The target is a DUF1877 domain-containing protein from Streptomyces.

Target sequence: MGVLFGYYAAADDQDAGRAVVRTDGEPSGTGYDQFVVKGVDPIVDLLTVEFVLTGRPASVIKADPRHGHLVATVGEGDVVSVSLTDAFRDELASVDREFLNDVARSWASSGRFSTPPDEDHLADFLQQLAALAERAVGQGHGLYCWICP

Starting minibinder: NLGESFVKSILRLADKFSVSGERSARRLARSYIRELRRRATTAEERREARILIRFFRRYFRYLLRRFYR

Modelled complex:
Amino acid sequence: MGVLFGYYAAADDQDAGRAVVRTDGEPSGTGYDQFVVKGVDPIVDLLTVEFVLTGRPASVIKADPRHGHLVATVGEGDVVSVSLTDAFRDELASVDREFLNDVARSWASSGRFSTPPDEDHLADFLQQLAALAERAVGQGHGLYCWICP
Amino acid sequence: NLGESFVKSILRLADKFSVSGERSARRLARSYIRELRRRATTAEERREARILIRFFRRYFRYLLRRFYR
């Protein structure tokens, strides 16, 4: 079952768009600092994590113009790319990595899904996302996610 | 912007998926597709709307599986 999600760092929205709107025929995100997962999306799945890490309620997160801001579409809608908020990036970059394992456990048991993802998968995902965020902050880059349904 | 309206529609659906039944979620999705089409008045906007609607239908199938299966 598989929508693919590529989480990546880019210098700005134009650069993030070039990661997916390719002139060289390479797959989305080629050459960018990225990791790819199945089944963890930046809009629906990550909202709870963003609330936990930033302390911002869902209404505030959804009102942030950077939350899920559409950066690019590819072809006939085969891929889109959206931004993550800078507040989320910043908290991910500074978070205690042991705490992320607790977040993954809470997330897996939250009851948001009829078939919740495996806790180890969510923990591995959060570790990769935190590492990406740390590198992004170090380079002055934003975080983005391309979505291929 | 048409693209910004579409993203906000996805965010609204995510909110509804967490607190409503599948029938209500499907009805809301159809409503957002109709609104996106209605707001697309130029040739460029109509082209953009077709692309976004195609993506949304595929992504909506994924969202339904995550919340209601």

All structures and effects on binding described here are a model's predictions, plausible guesses rather than measurements.

What happens if the binder's third helix changes Ile51 to Glu and Arg58 to Lys? Ile51 rests against target Thr73 and Glu76, while Arg58 touches target Pro149 and forms a salt bridge with Asp78. Predicted binding is essentially unchanged, so the starting design remains the current lead. Glu51 hydrogen-bonds to Thr73 and Lys58 keeps the salt bridge, suggesting an even trade.

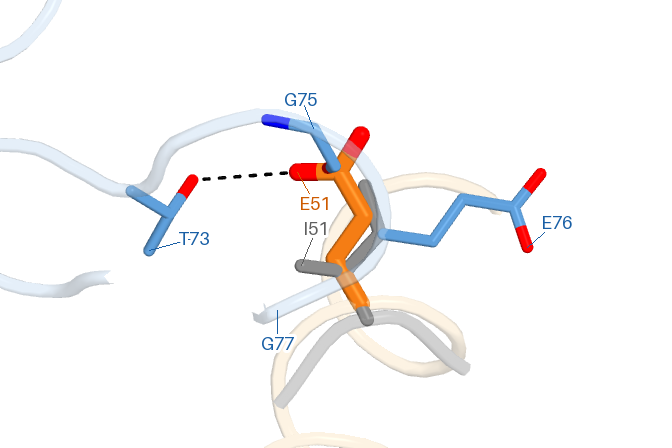
Ile51 to Glu, with the old side chain gray, the new one orange, and target residues including Thr73 and Glu76 blue. The close-ups each come from a single predicted structure, whose polar contacts are dashed; only those that persist from model to model count as bonds in the text.

Does changing Ile10 to Val, in the binder's first helix, matter? Ile10 leans on target Ile43. The candidate scores about level with the current lead and is set aside. Valine, one carbon smaller, still reaches Ile43, which is probably enough.

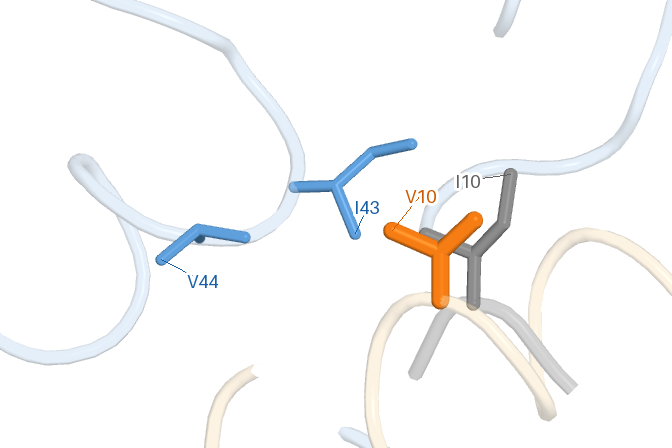
Ile10 to Val, beside target Ile43 and Val44.

What about Phe55 to Leu with Arg66 to Val, both in helix three? Phe55 nestles among target Gly77, Val80, Ile147 and Pro149, while Arg66 pairs with target Asp45 and contacts Gly39, Phe113 and Ser114. Predicted binding is reduced. No reliable bound arrangement emerges, and losing either the ring or the charge could be responsible.

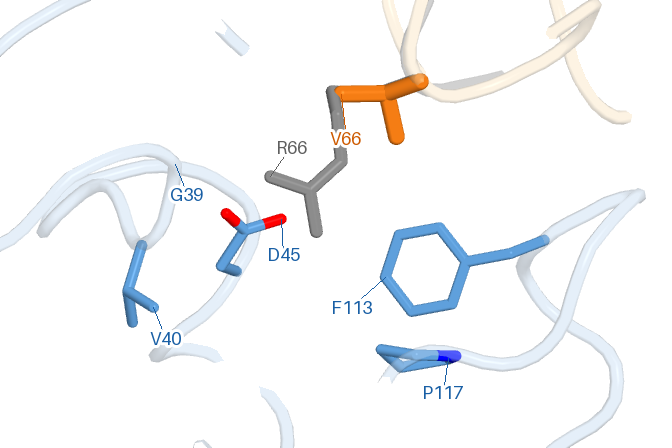
Arg66 to Val, near target Gly39, Asp45 and Phe113.

How does the binder take Leu11 to Glu plus Phe55 to Pro? Leu11, in helix one, touches target Ile43 and His67, and Phe55 covers the target's Val80 patch. The pair is expected to hurt badly. The binder cannot be placed with confidence. Proline may disrupt helix three, though its effect cannot be separated from the glutamate's.

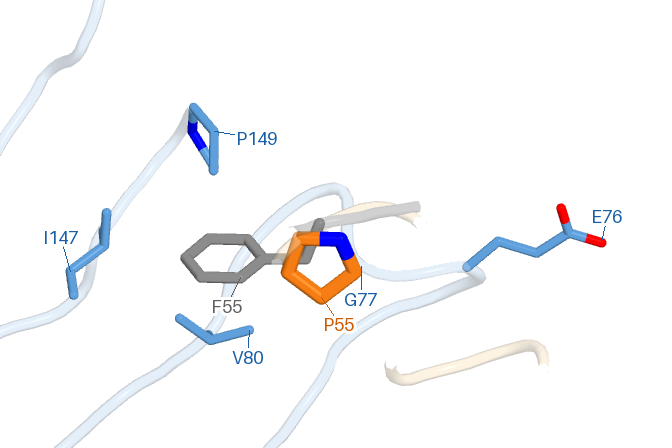
Phe55 to Pro, with target Val80, Ile147 and Pro149.

What does Arg66 to His do alone? The arginine supplies the salt bridge to target Asp45. Predicted binding holds steady, and the current lead stays. Histidine hydrogen-bonds to Asp45 and still meets target Phe113 and Ser114, so a polar partner may serve as well as a full charge.

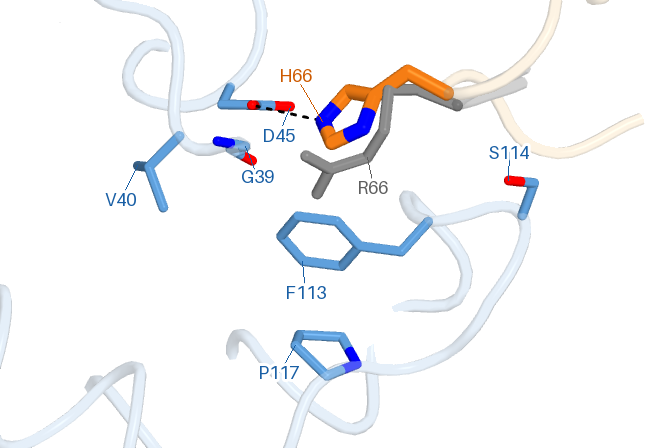
Arg66 to His, with target Asp45, Phe113 and Ser114.

And Leu11 to Gln? The leucine offers target Ile43 and His67 only a greasy surface. Predicted binding is improved, and this candidate becomes the current lead. Gln11 hydrogen-bonds to His67 and lies against target Lys62, so an amide seems to suit this partly polar spot.

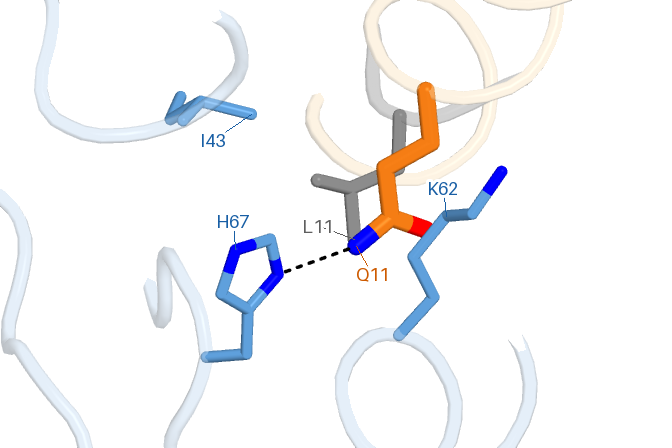
Leu11 to Gln, among target Ile43, Lys62 and His67.

What comes of Ile51 to Asn with Tyr68 to Thr? Ile51 contacts target Thr73 and Glu76, while Tyr68, at the end of helix three, only grazes target Ser114. The candidate scores below the current lead. Asn51 hydrogen-bonds to the backbone of target Gly75, Thr68 makes no lasting contact, and binder Arg54 switches its salt bridge from target Asp78 to Glu76. Lost contact with Thr73 may matter, but neither change is isolated.

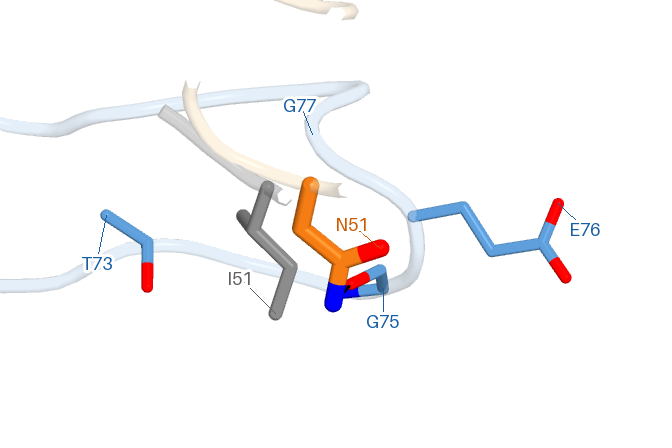
Ile51 to Asn, near target Thr73, Gly75 and Glu76.

Do Ser18 to Thr in helix one and Phe60 to Leu in helix three make a difference? Neither original residue consistently touches the target. Predicted binding is about the same, and neither change is kept. Thr18 just brushes target Arg112 and Leu60 stays out of contact, which probably explains the indifference.

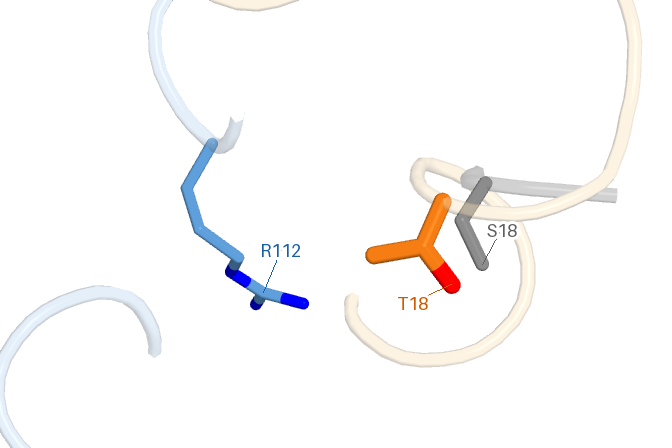
Ser18 to Thr, beside target Arg112.

What follows from Tyr59 to Arg with Arg66 to Ser? Tyr59, in helix three, sits against target Phe5 and Ile147 and hydrogen-bonds to Asp41, while Arg66 pairs with target Asp45. Predicted binding is sharply reduced. The model finds no convincing placement, perhaps because two well-connected side chains disappear together.

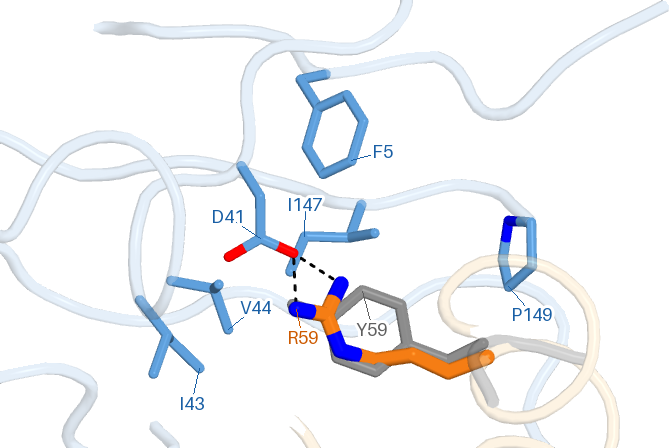
Tyr59 to Arg, with target Phe5, Asp41 and Ile147.

How about Tyr59 to Gly by itself? The tyrosine again starts out against target Phe5, Asp41 and Ile147. This candidate scores far below the current lead, and its bound position is uncertain. Glycine removes both ring and hydroxyl and can loosen a helix, so Tyr59 looks like an anchor.

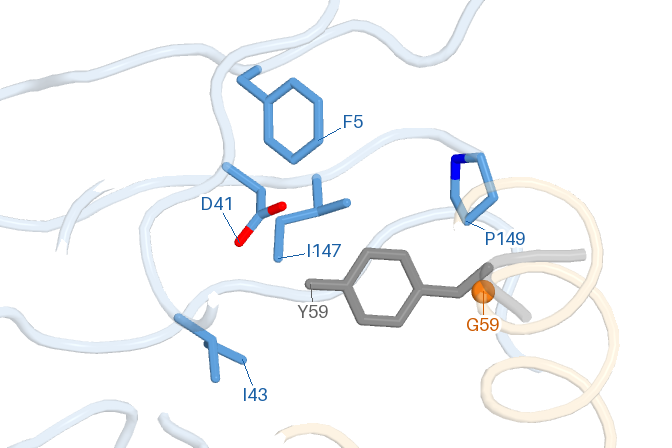
Tyr59 to Gly, near target Phe5, Asp41 and Ile147.

What if Phe17 to Val accompanies Tyr62 to Lys? Phe17, in helix one, has no regular target partner. Tyr62, in helix three, touches target Val3 and Phe5 and hydrogen-bonds to the Gly39 backbone. The pair is expected to help, and both changes join Gln11 in the current lead. The binder's new Lys62 keeps the Val3 contact and hydrogen-bonds to the backbone of target Met1. Its flexible reach may suit the target's chain end, though Val17 could also contribute.

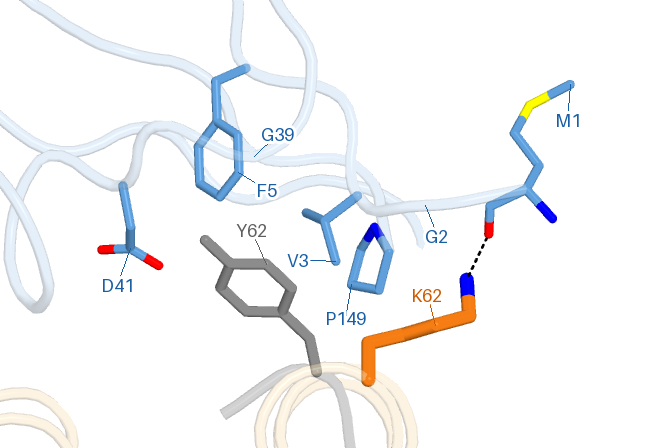
Tyr62 to Lys, with target Met1, Val3, Phe5 and Gly39.

How does Val7 to Met fare? This first-helix valine rests on target Gly68. Predicted binding is reduced. Methionine additionally reaches target Ile43, Leu70 and Val82, but binder Gln11 and Leu52 lose their packing against target His67 and Leu70, respectively. The longer side chain may crowd its neighbors.

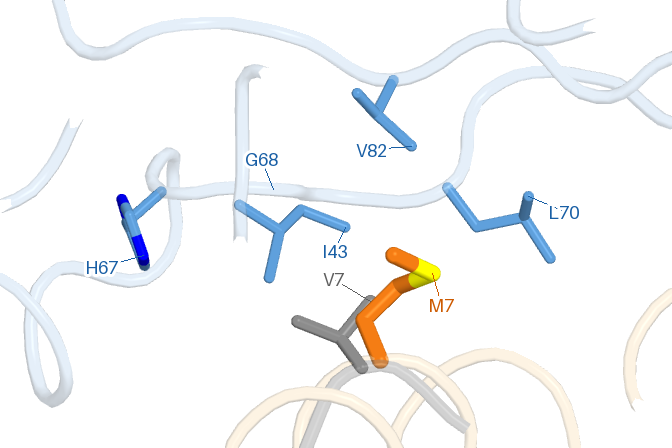
Val7 to Met, among target Ile43, Gly68, Leu70 and Val82.

What about Gln11 to Trp? The glutamine hydrogen-bonds to target His67 and the backbone of target Lys62. The change is expected to hurt considerably. Tryptophan presses against target Ile43, Val44, Leu47 and Lys62 but makes neither hydrogen bond, suggesting that bulk is a poor substitute for polar fit here.

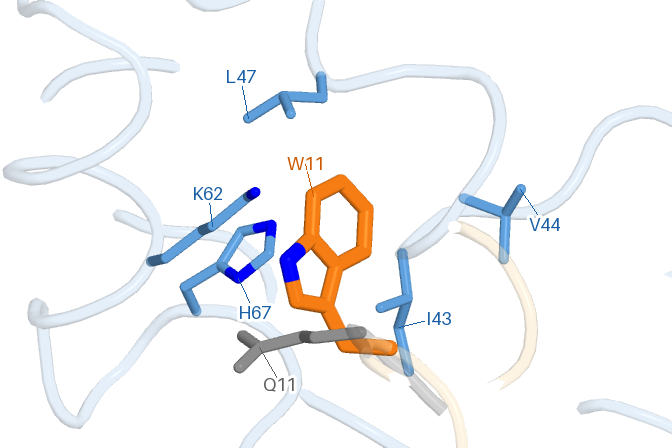
Gln11 to Trp, with target Ile43, Leu47, Lys62 and His67.

Does Tyr32 to Ser matter? Tyr32 lies in the binder's second helix and has no persistent target contact. Predicted binding is greatly improved, making this the current lead. Ser32 also stays clear of the target. Elsewhere, binder Phe6 gains contact with target Leu70, and Tyr59 loses packing against target Asp41. The helices might settle differently, but the contacts do not explain so large a gain.

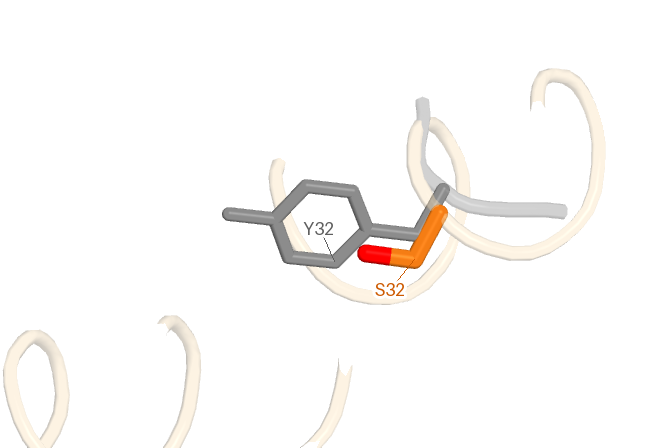
Tyr32 to Ser, with no target residue close enough to draw.

What do Arg54 to His and Leu63 to Tyr do together? These third-helix residues touch target Glu76 and Val44, respectively. The candidate scores far below the current lead. His54 shifts to target Gly77, while Tyr63 reaches target Val3 and Phe5 and hydrogen-bonds to Gly39, Asp41 and Asp45. Those contacts do not account for the drop, although the larger ring may intrude on space used by binder Tyr59 and Arg66.

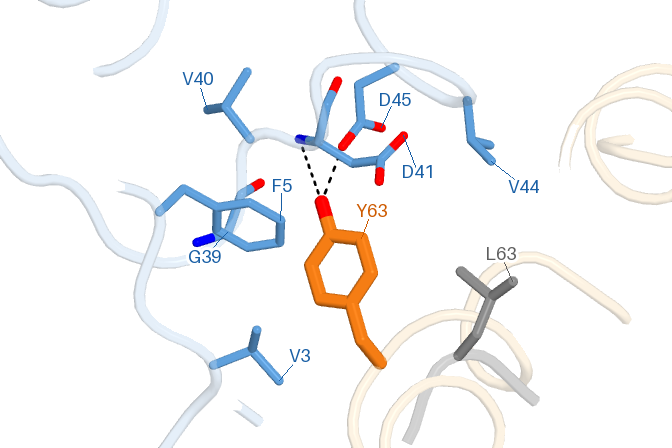
Leu63 to Tyr, near target Gly39, Asp41, Val44 and Asp45.

And Arg54 to Lys? The arginine lies alongside target Glu76. Predicted binding is effectively unchanged, so arginine stays. Lysine keeps that contact and forms a salt bridge with Glu76, suggesting that either long, positive side chain fits.

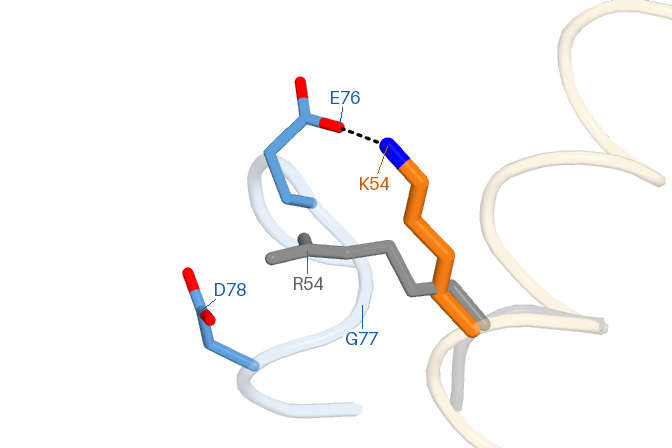
Arg54 to Lys, beside target Glu76, Gly77 and Asp78.

The best design overall carries Leu11 to Gln, Phe17 to Val, Tyr32 to Ser and Tyr62 to Lys, and its predicted binding is far above the starting design's.

Final sequence: NLGESFVKSIQRLADKVSVSGERSARRLARSSIRELRRRATTAEERREARILIRFFRRYFRKLLRRFYR

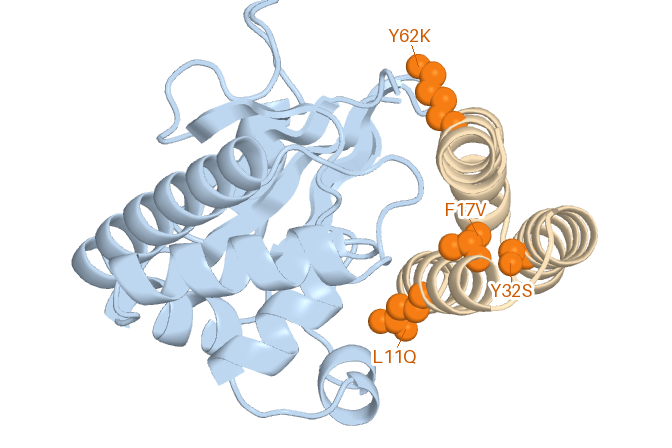
The final complex, with the target pale blue, the binder pale orange and the changed side chains as orange spheres.

The predictions favor a binder that engages this target through its first and third helices. In the third, they favor aromatic Phe55 and Tyr59 against target Ile147 and Pro149, with the tyrosine hydrogen-bonding to target Asp41, although Phe55 is only ever changed in pairs. Nearby acidic target residues suit arginine or lysine at binder positions 54 and 58, and arginine or histidine at 66. In the first helix, compact hydrophobic residues fit at 7 and 10, and glutamine at 11 supplies hydrogen bonds to target Lys62 and His67.

Binder Lys62 and Val17 are favored as a pair, and serine at 32 is strongly favored despite lying outside the interface. The predictions argue against stripping the aromatic anchors, especially with proline or glycine, and against extra bulk at 7, 11 and possibly 63, where touching more of the target comes with weaker predicted binding.